# Editing a nanobody against a bacterial transcriptional repressor

The target, a bacterial transcriptional repressor: MINKALFARHGLRMTEQRELIYSTFVRMNGHQSVDSVYNECIKRGLRIGKTTIYRTLNLFVKLKLVDMLAIRGFPVLYETKKEHHHHFVCTKCHNIYDIKGCAIRGYMPGSKFHAKYHDIVFYGICDRCYNSDEKR

The starting nanobody, numbered sequentially along its chain: DVQLVESGGGLVQPGGSLRLSCAASESILRLSLMAWYRQGPGEQRELVAVITPEGTTVYADSVKGRFTISRDNAKNMVYLLMSNLRPEDTAVYYCNRLFYDPWGQGTQVTVSS

Predicted complex (target, then binder):
């Protein structure tokens, strides 16, 4: 009869996998997808499935250890929890940049709404790409 | 295995303060995500606070602004400073690595007049 002890002998415990996913993710830094974390785990010799990575990252979002980013044209991305900030997407090179501070500085959408948080994403041309186009 | 011993509980009046301690038998905990959990009478165990190896902290909404988790890696200690205590904070408090089952006896905190 198979029991939990037999399952534990065949691989990492769920808790150990979650700690390894967190440490891998933090080391990668930046904005990471499930696929990019999965590929990094493979490079490090960790055999952790995409479903487990997905569930674990979302658990960290629930715990407010990780932020989730929904940016048009990208898969769901994750980043380590940081001070409130916004994002800039270069439409030429497709890099995503962090913008420190709050662009609306406490603006509220009026008395009819009780906003809890906001996200701002700017789309345009980063300085590097803009300067390359100017030289031409 | 790492042994974790909770202490510092007691009886306190509403509005009072307590500092809970979690002593670890090994220094490996400085690399772990550490958590405090609590279980009130007839309730399910709930996560109260987390501290990451890099020092990021998060709290349950019910305790945010009143509780502070900290760690002292040199002493292999994790702390929970509880202030402005309320009767609903009455529970057994447990310390462990995040996602590991709490496995000590915990420390009882009782808030009553």

All structures and binding effects described here were predicted by computation, not measured in a laboratory.

## Step 1: Glu54→Trp

In the nanobody's CDR2, Glu54 lay against the target's helical residue Tyr22 and hydrogen-bonded to it. With tryptophan there, the design was predicted to bind far worse than the starting sequence, the initial reference. No reliable pose emerged. Tryptophan is bulky and cannot accept a hydrogen bond as a carboxylate does, and either difference may have mattered.

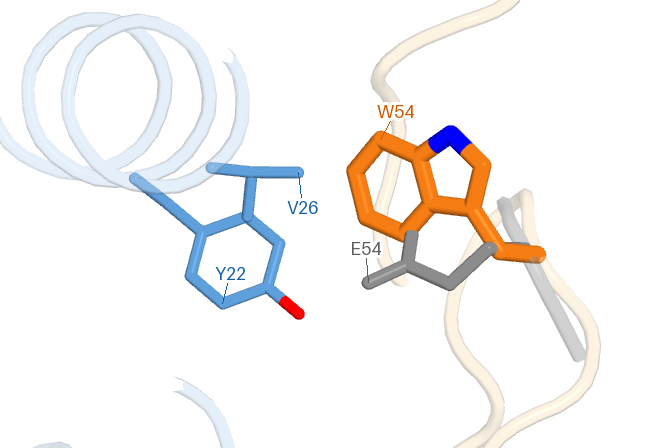
Glu54→Trp overlaid on the earlier pose, with the old side chain gray, the new one orange and the target's Tyr22 and Val26 blue. Throughout, dashed lines are the polar contacts of just the one model drawn; the discussion ignores those that don't recur across predictions.

## Step 2: Phe99→Gly

Phe99, in CDR3, nestled among the target's Thr15, Arg18, Leu59, Phe60 and Leu63. The glycine variant was expected to be a weaker binder, and its placement was uncertain. Removing the ring probably left this largely hydrophobic site unfilled and made the loop more flexible.

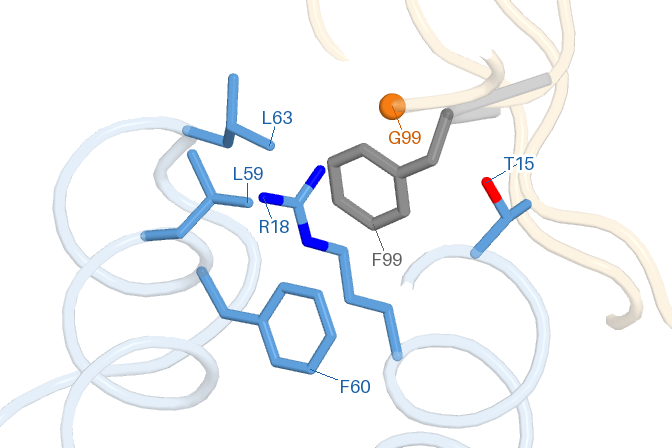
Phe99→Gly with the target's Thr15, Arg18, Leu59, Phe60 and Leu63.

## Step 3: Glu54→Ile/Arg97→Gln

Glu54 hydrogen-bonded to the target's Tyr22, while Arg97 in CDR3 only grazed the target's Glu19. Together, the edits were predicted to make the nanobody bind far more weakly, with no dependable pose. Isoleucine could not keep the hydrogen bond, and glutamine removed a positive charge near an acidic residue, but their effects could not be separated.

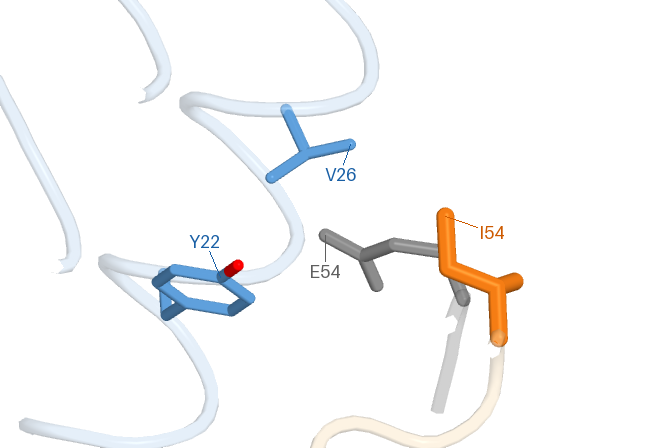
Glu54→Ile overlaid on the earlier pose, near the target's Tyr22 and Val26.

## Step 4: Leu33→Val

Leu33 in CDR1 rested on the target's Tyr22. Shortened to valine, it gave a design predicted to bind worse. The complex could not be modelled with confidence, though valine may simply have been too short to cover the aromatic ring well.

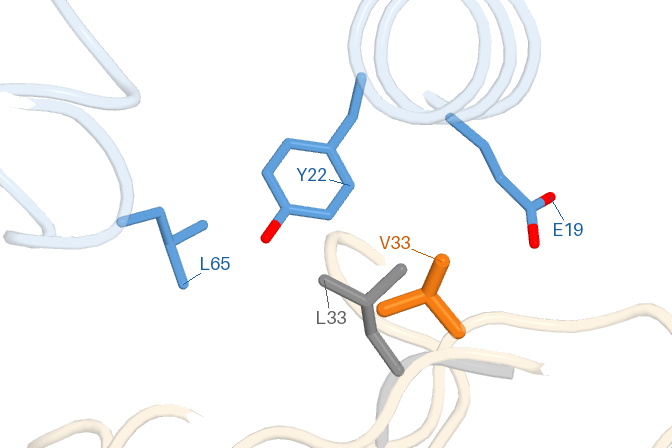
Leu33→Val beside the target's Glu19, Tyr22 and Leu65.

## Step 5: Val58→Leu

Val58 in CDR2 sat against Lys64 and Leu65 in a target loop. The leucine variant was predicted to bind more weakly and had no trustworthy pose. Since both side chains are hydrophobic, the likelier problem was the extra length or the loss of valine's compact, branched shape.

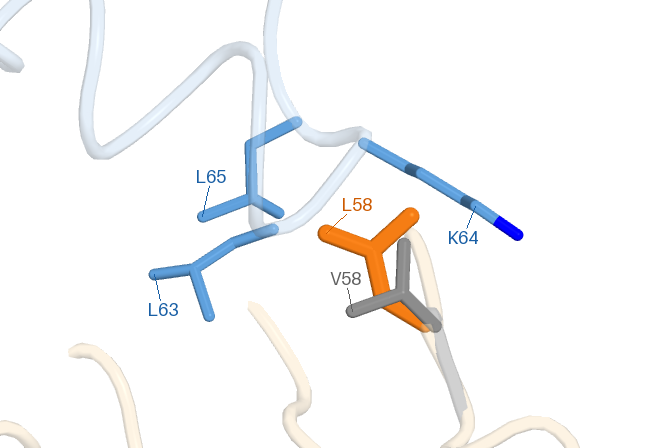
Val58→Leu overlaid on the earlier pose, with the target's Leu63, Lys64 and Leu65.

## Step 6: Thr52→Leu

Thr52 was another CDR2 residue touching the target's Tyr22. With leucine in its place, the nanobody was expected to be a weaker binder, and its orientation was unclear. A larger side chain may have crowded the neighbors gathered around that tyrosine.

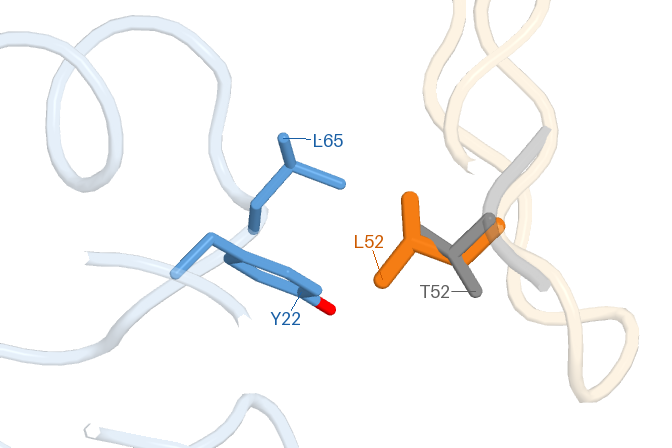
Thr52→Leu overlaid on the earlier pose, near the target's Tyr22 and Leu65.

## Step 7: Val58→Lys

This edit put a positive charge where Val58 met the target's Lys64 and Leu65. The design was predicted to bind far worse, with no convincing pose. Like leucine, lysine may have been too long, and repulsion from the target's Lys64 could explain the steeper decline.

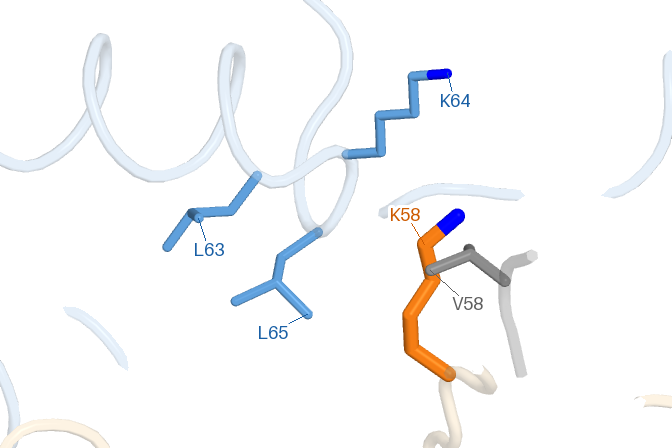
Val58→Lys with the target's Leu63, Lys64 and Leu65.

## Step 8: Thr52→Met/Phe99→Thr

Thr52 leaned on the target's Tyr22, and Phe99 occupied the site lined by the target's Leu59, Phe60 and Leu63. The pair of edits was expected to yield a much weaker binder. No pose was well supported. Enlarging residue 52 and shrinking residue 99 both echoed earlier losses, so either or both could have been responsible.

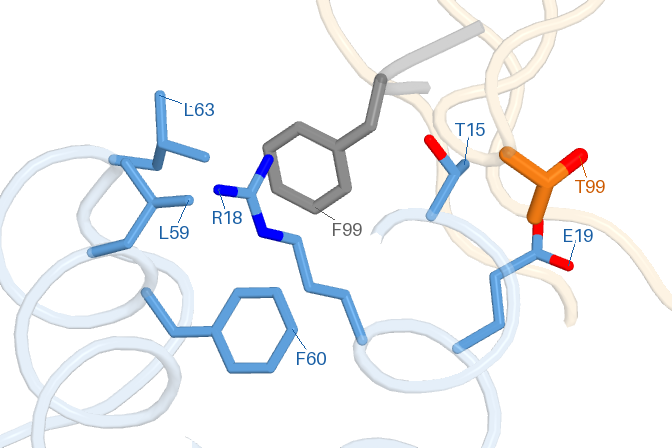
Phe99→Thr overlaid on the earlier pose, among the target's Thr15, Arg18, Glu19, Leu59, Phe60 and Leu63.

## Step 9: Leu33→Ile/Thr56→Ile

Leu33 contacted the target's Tyr22, whereas Thr56 in CDR2 had no consistent partner. The variant was predicted to bind about as well as the reference, and neither edit was kept. Ile33 preserved the tyrosine contact, while Ile56 merely brushed the target's Tyr22, Leu65 and Lys81, apparently adding little.

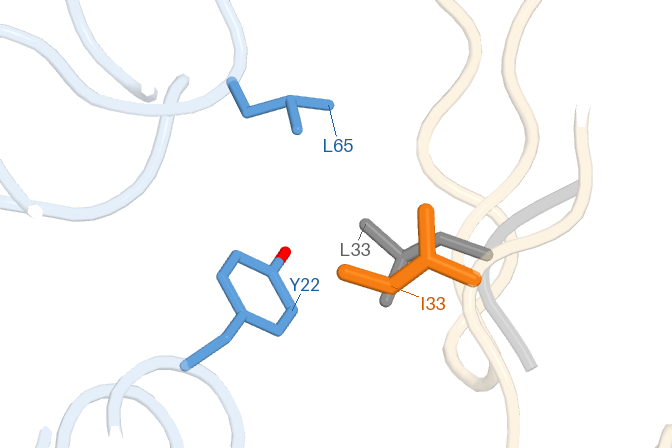
Leu33→Ile beside the target's Tyr22 and Leu65.

## Step 10: Tyr100→Gln

Tyr100 in CDR3 lay against Thr15 on a target helix. The glutamine variant was predicted to bind better and became the reference. Gln100 itself made only light contact with Thr15, but the nanobody's Arg97 now settled against that threonine. Removing the large ring may have made room for this rearrangement.

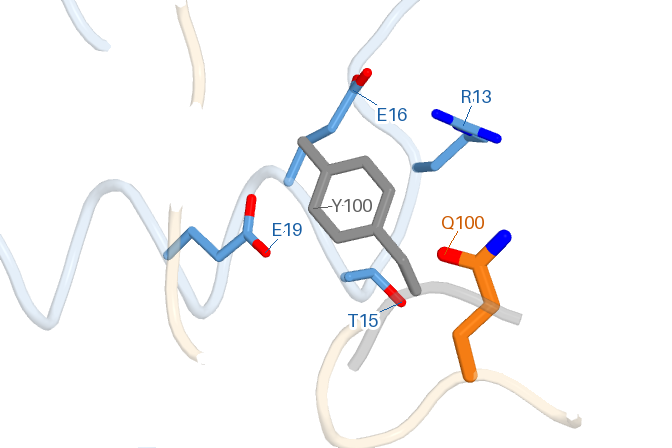
Tyr100→Gln with the target's Arg13, Thr15, Glu16 and Glu19.

## Step 11: Ser32→Ala

In the new reference, Ser32 of CDR1 hydrogen-bonded to the target's Glu19. The alanine variant was predicted to bind about equally well, so the reference stood. Ala32 only skimmed Glu19, while the nanobody's Gln100 gained a hydrogen bond to the target's Thr15. Either the serine's bond was worth little or the new one offset its loss.

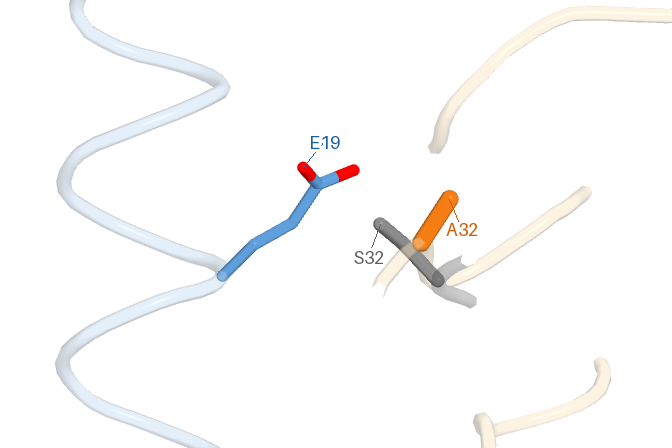
Ser32→Ala next to the target's Glu19.

## Step 12: Leu98→Ile

Leu98 in CDR3 pressed against the target's Leu63. Although the edit only moved a methyl group, the nanobody was predicted to bind far more weakly, and no credible pose remained. Branching closer to the backbone may have spoiled the fit or shifted the loop carrying Phe99.

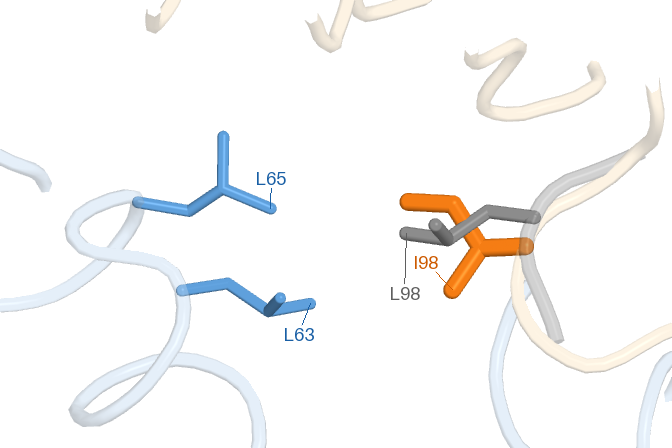
Leu98→Ile with the target's Leu63 and Leu65.

## Step 13: Phe99→Tyr

In the reference, Phe99 touched the target's Arg18, Leu59, Phe60 and Leu63. Adding a hydroxyl gave what was expected to be a far weaker binder, with an unresolved pose. The site probably lacked either room or a hydrogen-bonding partner for that polar group.

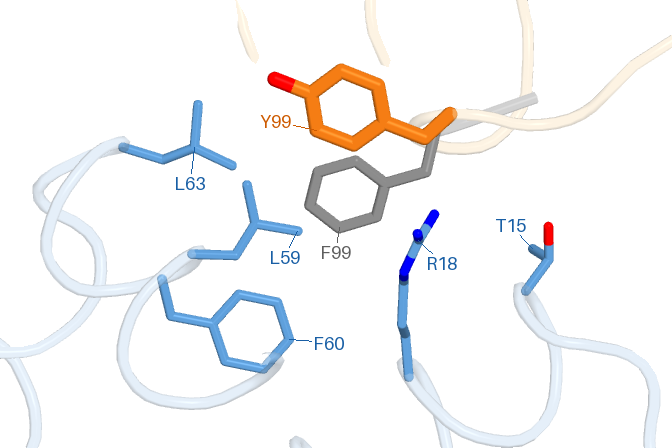
Phe99→Tyr among the target's Thr15, Arg18, Leu59, Phe60 and Leu63.

## Step 14: Phe99→Leu

Here an aliphatic side chain replaced the ring that met the target's Arg18, Leu59, Phe60 and Leu63. This design was predicted to bind much worse and could not be placed reliably. Taken with the other edits at this position, that suggested the site needed phenylalanine's size and flat shape as well as its hydrophobicity.

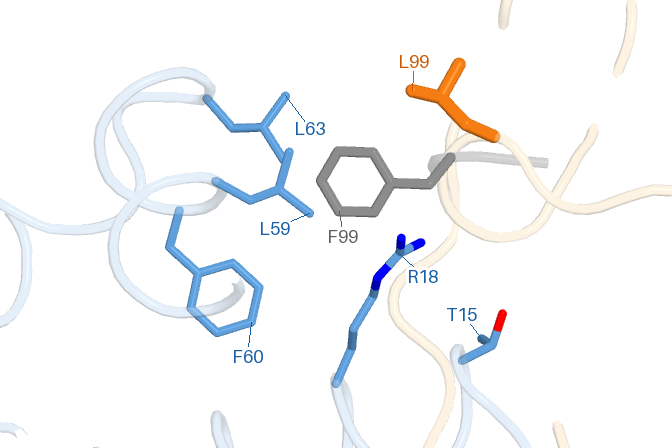
Phe99→Leu among the target's Thr15, Arg18, Leu59, Phe60 and Leu63.

## Step 15: Thr56→Leu

Thr56 still made no lasting contact with the target. With leucine there, the nanobody was predicted to bind more tightly, and this became the reference. Leu56 reached the target's Leu65, and the nanobody's Val50 regained contact with it, although Phe99 lost touch with the target's Arg18 and Phe60. Better hydrophobic cover of Leu65 was the likely benefit. Isoleucine had hardly reached it in step 9, albeit alongside another edit.

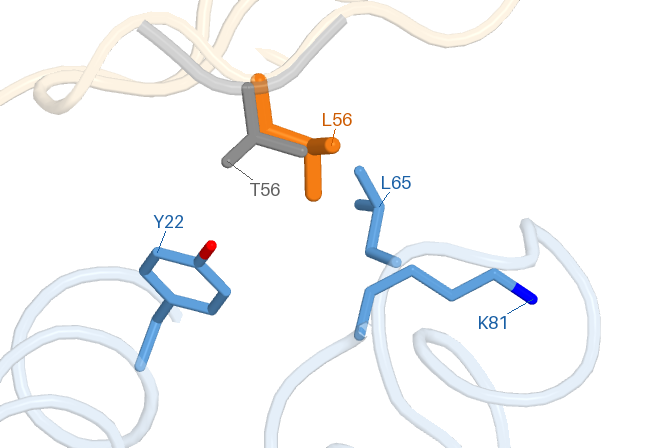
Thr56→Leu with the target's Tyr22, Leu65 and Lys81.

## Step 16: Ser32→Ala/Gln100→His

By now Ser32 had only a glancing contact with the target's Glu19, and Gln100 rested against the target's Thr15. The combination was expected to be a stronger binder, and both edits passed into the reference. Ala32 stayed marginal, while His100 both lay against Thr15 and hydrogen-bonded to it. A compact polar ring plausibly suited the threonine's methyl and hydroxyl groups. However, histidine was never tried alone, and alanine's neutral result came from an earlier reference, so the credit remained uncertain.

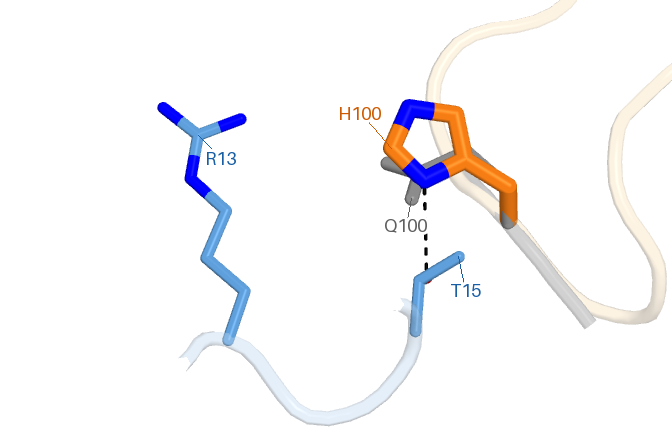
Gln100→His near the target's Arg13 and Thr15.

## Step 17: Pro53→Tyr

Pro53 in CDR2 sat against the target's Tyr22. The tyrosine variant was predicted to bind far worse. Tyr53 found no stable contact, and neighboring Glu54 lost both its hydrogen bond and its packing with Tyr22. Proline's rigid backbone had probably held the loop in the shape that presented Glu54.

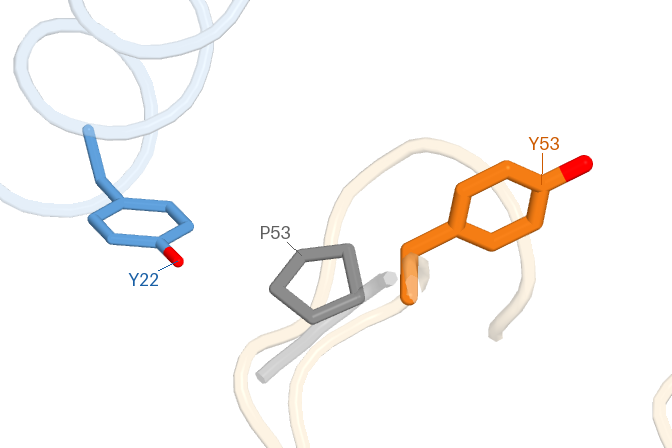
Pro53→Tyr beside the target's Tyr22.

## Step 18: Leu33→Ile

In this reference, Leu33 touched the target's Glu19, Tyr22 and Phe60. Isoleucine was predicted to bind about the same and was not adopted. It kept both aromatic contacts and met Glu19 through a backbone hydrogen bond. Unlike the smaller valine, it apparently supplied enough hydrophobic bulk.

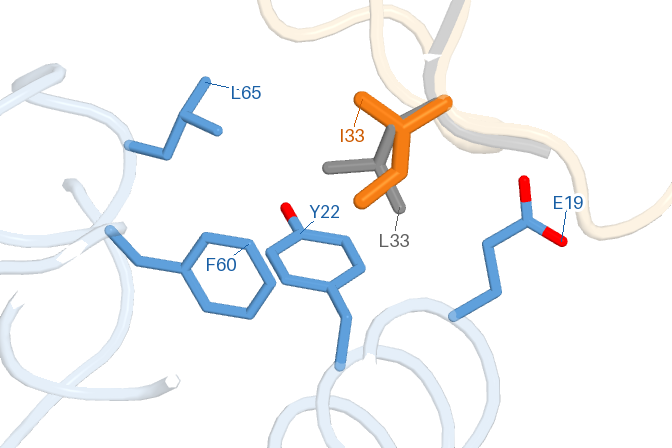
Leu33→Ile with the target's Glu19, Tyr22, Phe60 and Leu65.

## The resulting design

The best design came from step 16 and differed from the start by Ser32→Ala/Thr56→Leu/Tyr100→His. It was predicted to bind far better than the starting nanobody, with moderate confidence in the modelled interface.

Its sequence: DVQLVESGGGLVQPGGSLRLSCAASESILRLALMAWYRQGPGEQRELVAVITPEGLTVYADSVKGRFTISRDNAKNMVYLLMSNLRPEDTAVYYCNRLFHDPWGQGTQVTVSS

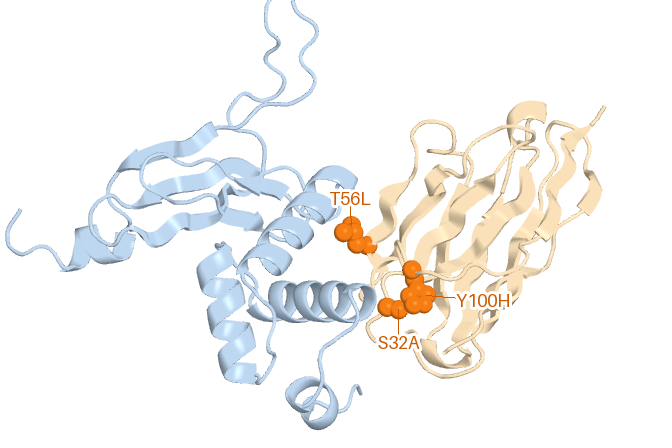
The whole final complex, with the target pale blue, the nanobody pale orange and the side chains that differ from the start as orange spheres.

## What the predictions favor for this target

The predictions favored a close hydrophobic fit from CDR3, with Leu98 against the target's Leu63 and Phe99 against its Leu59 and Leu63. In the final model, Phe99 also made a backbone hydrogen bond to the target's Arg18. Even conservative edits at these two positions were costly.

Around the target's Tyr22, they favored leucine or isoleucine at nanobody position 33, a small Thr52, a rigid Pro53 and a hydrogen-bonding Glu54. The target's Leu65 was covered by the nanobody's Val50, Val58 and Leu56, the last also reaching the target's Lys81.

Near the target's Thr15, a polar residue smaller than tyrosine was preferred at nanobody position 100, with histidine in the best design. The nanobody's Arg97 and Asp1 formed modelled salt bridges to the target's Glu19 and Arg13, respectively, though neither was tested alone. Position 32 accepted serine or alanine.

The predictions argued against shortening nanobody residue 33, enlarging residues 52 to 54, reshaping residues 98 and 99, or placing a longer side chain, especially a positive one, at position 58 beside the target's Lys64.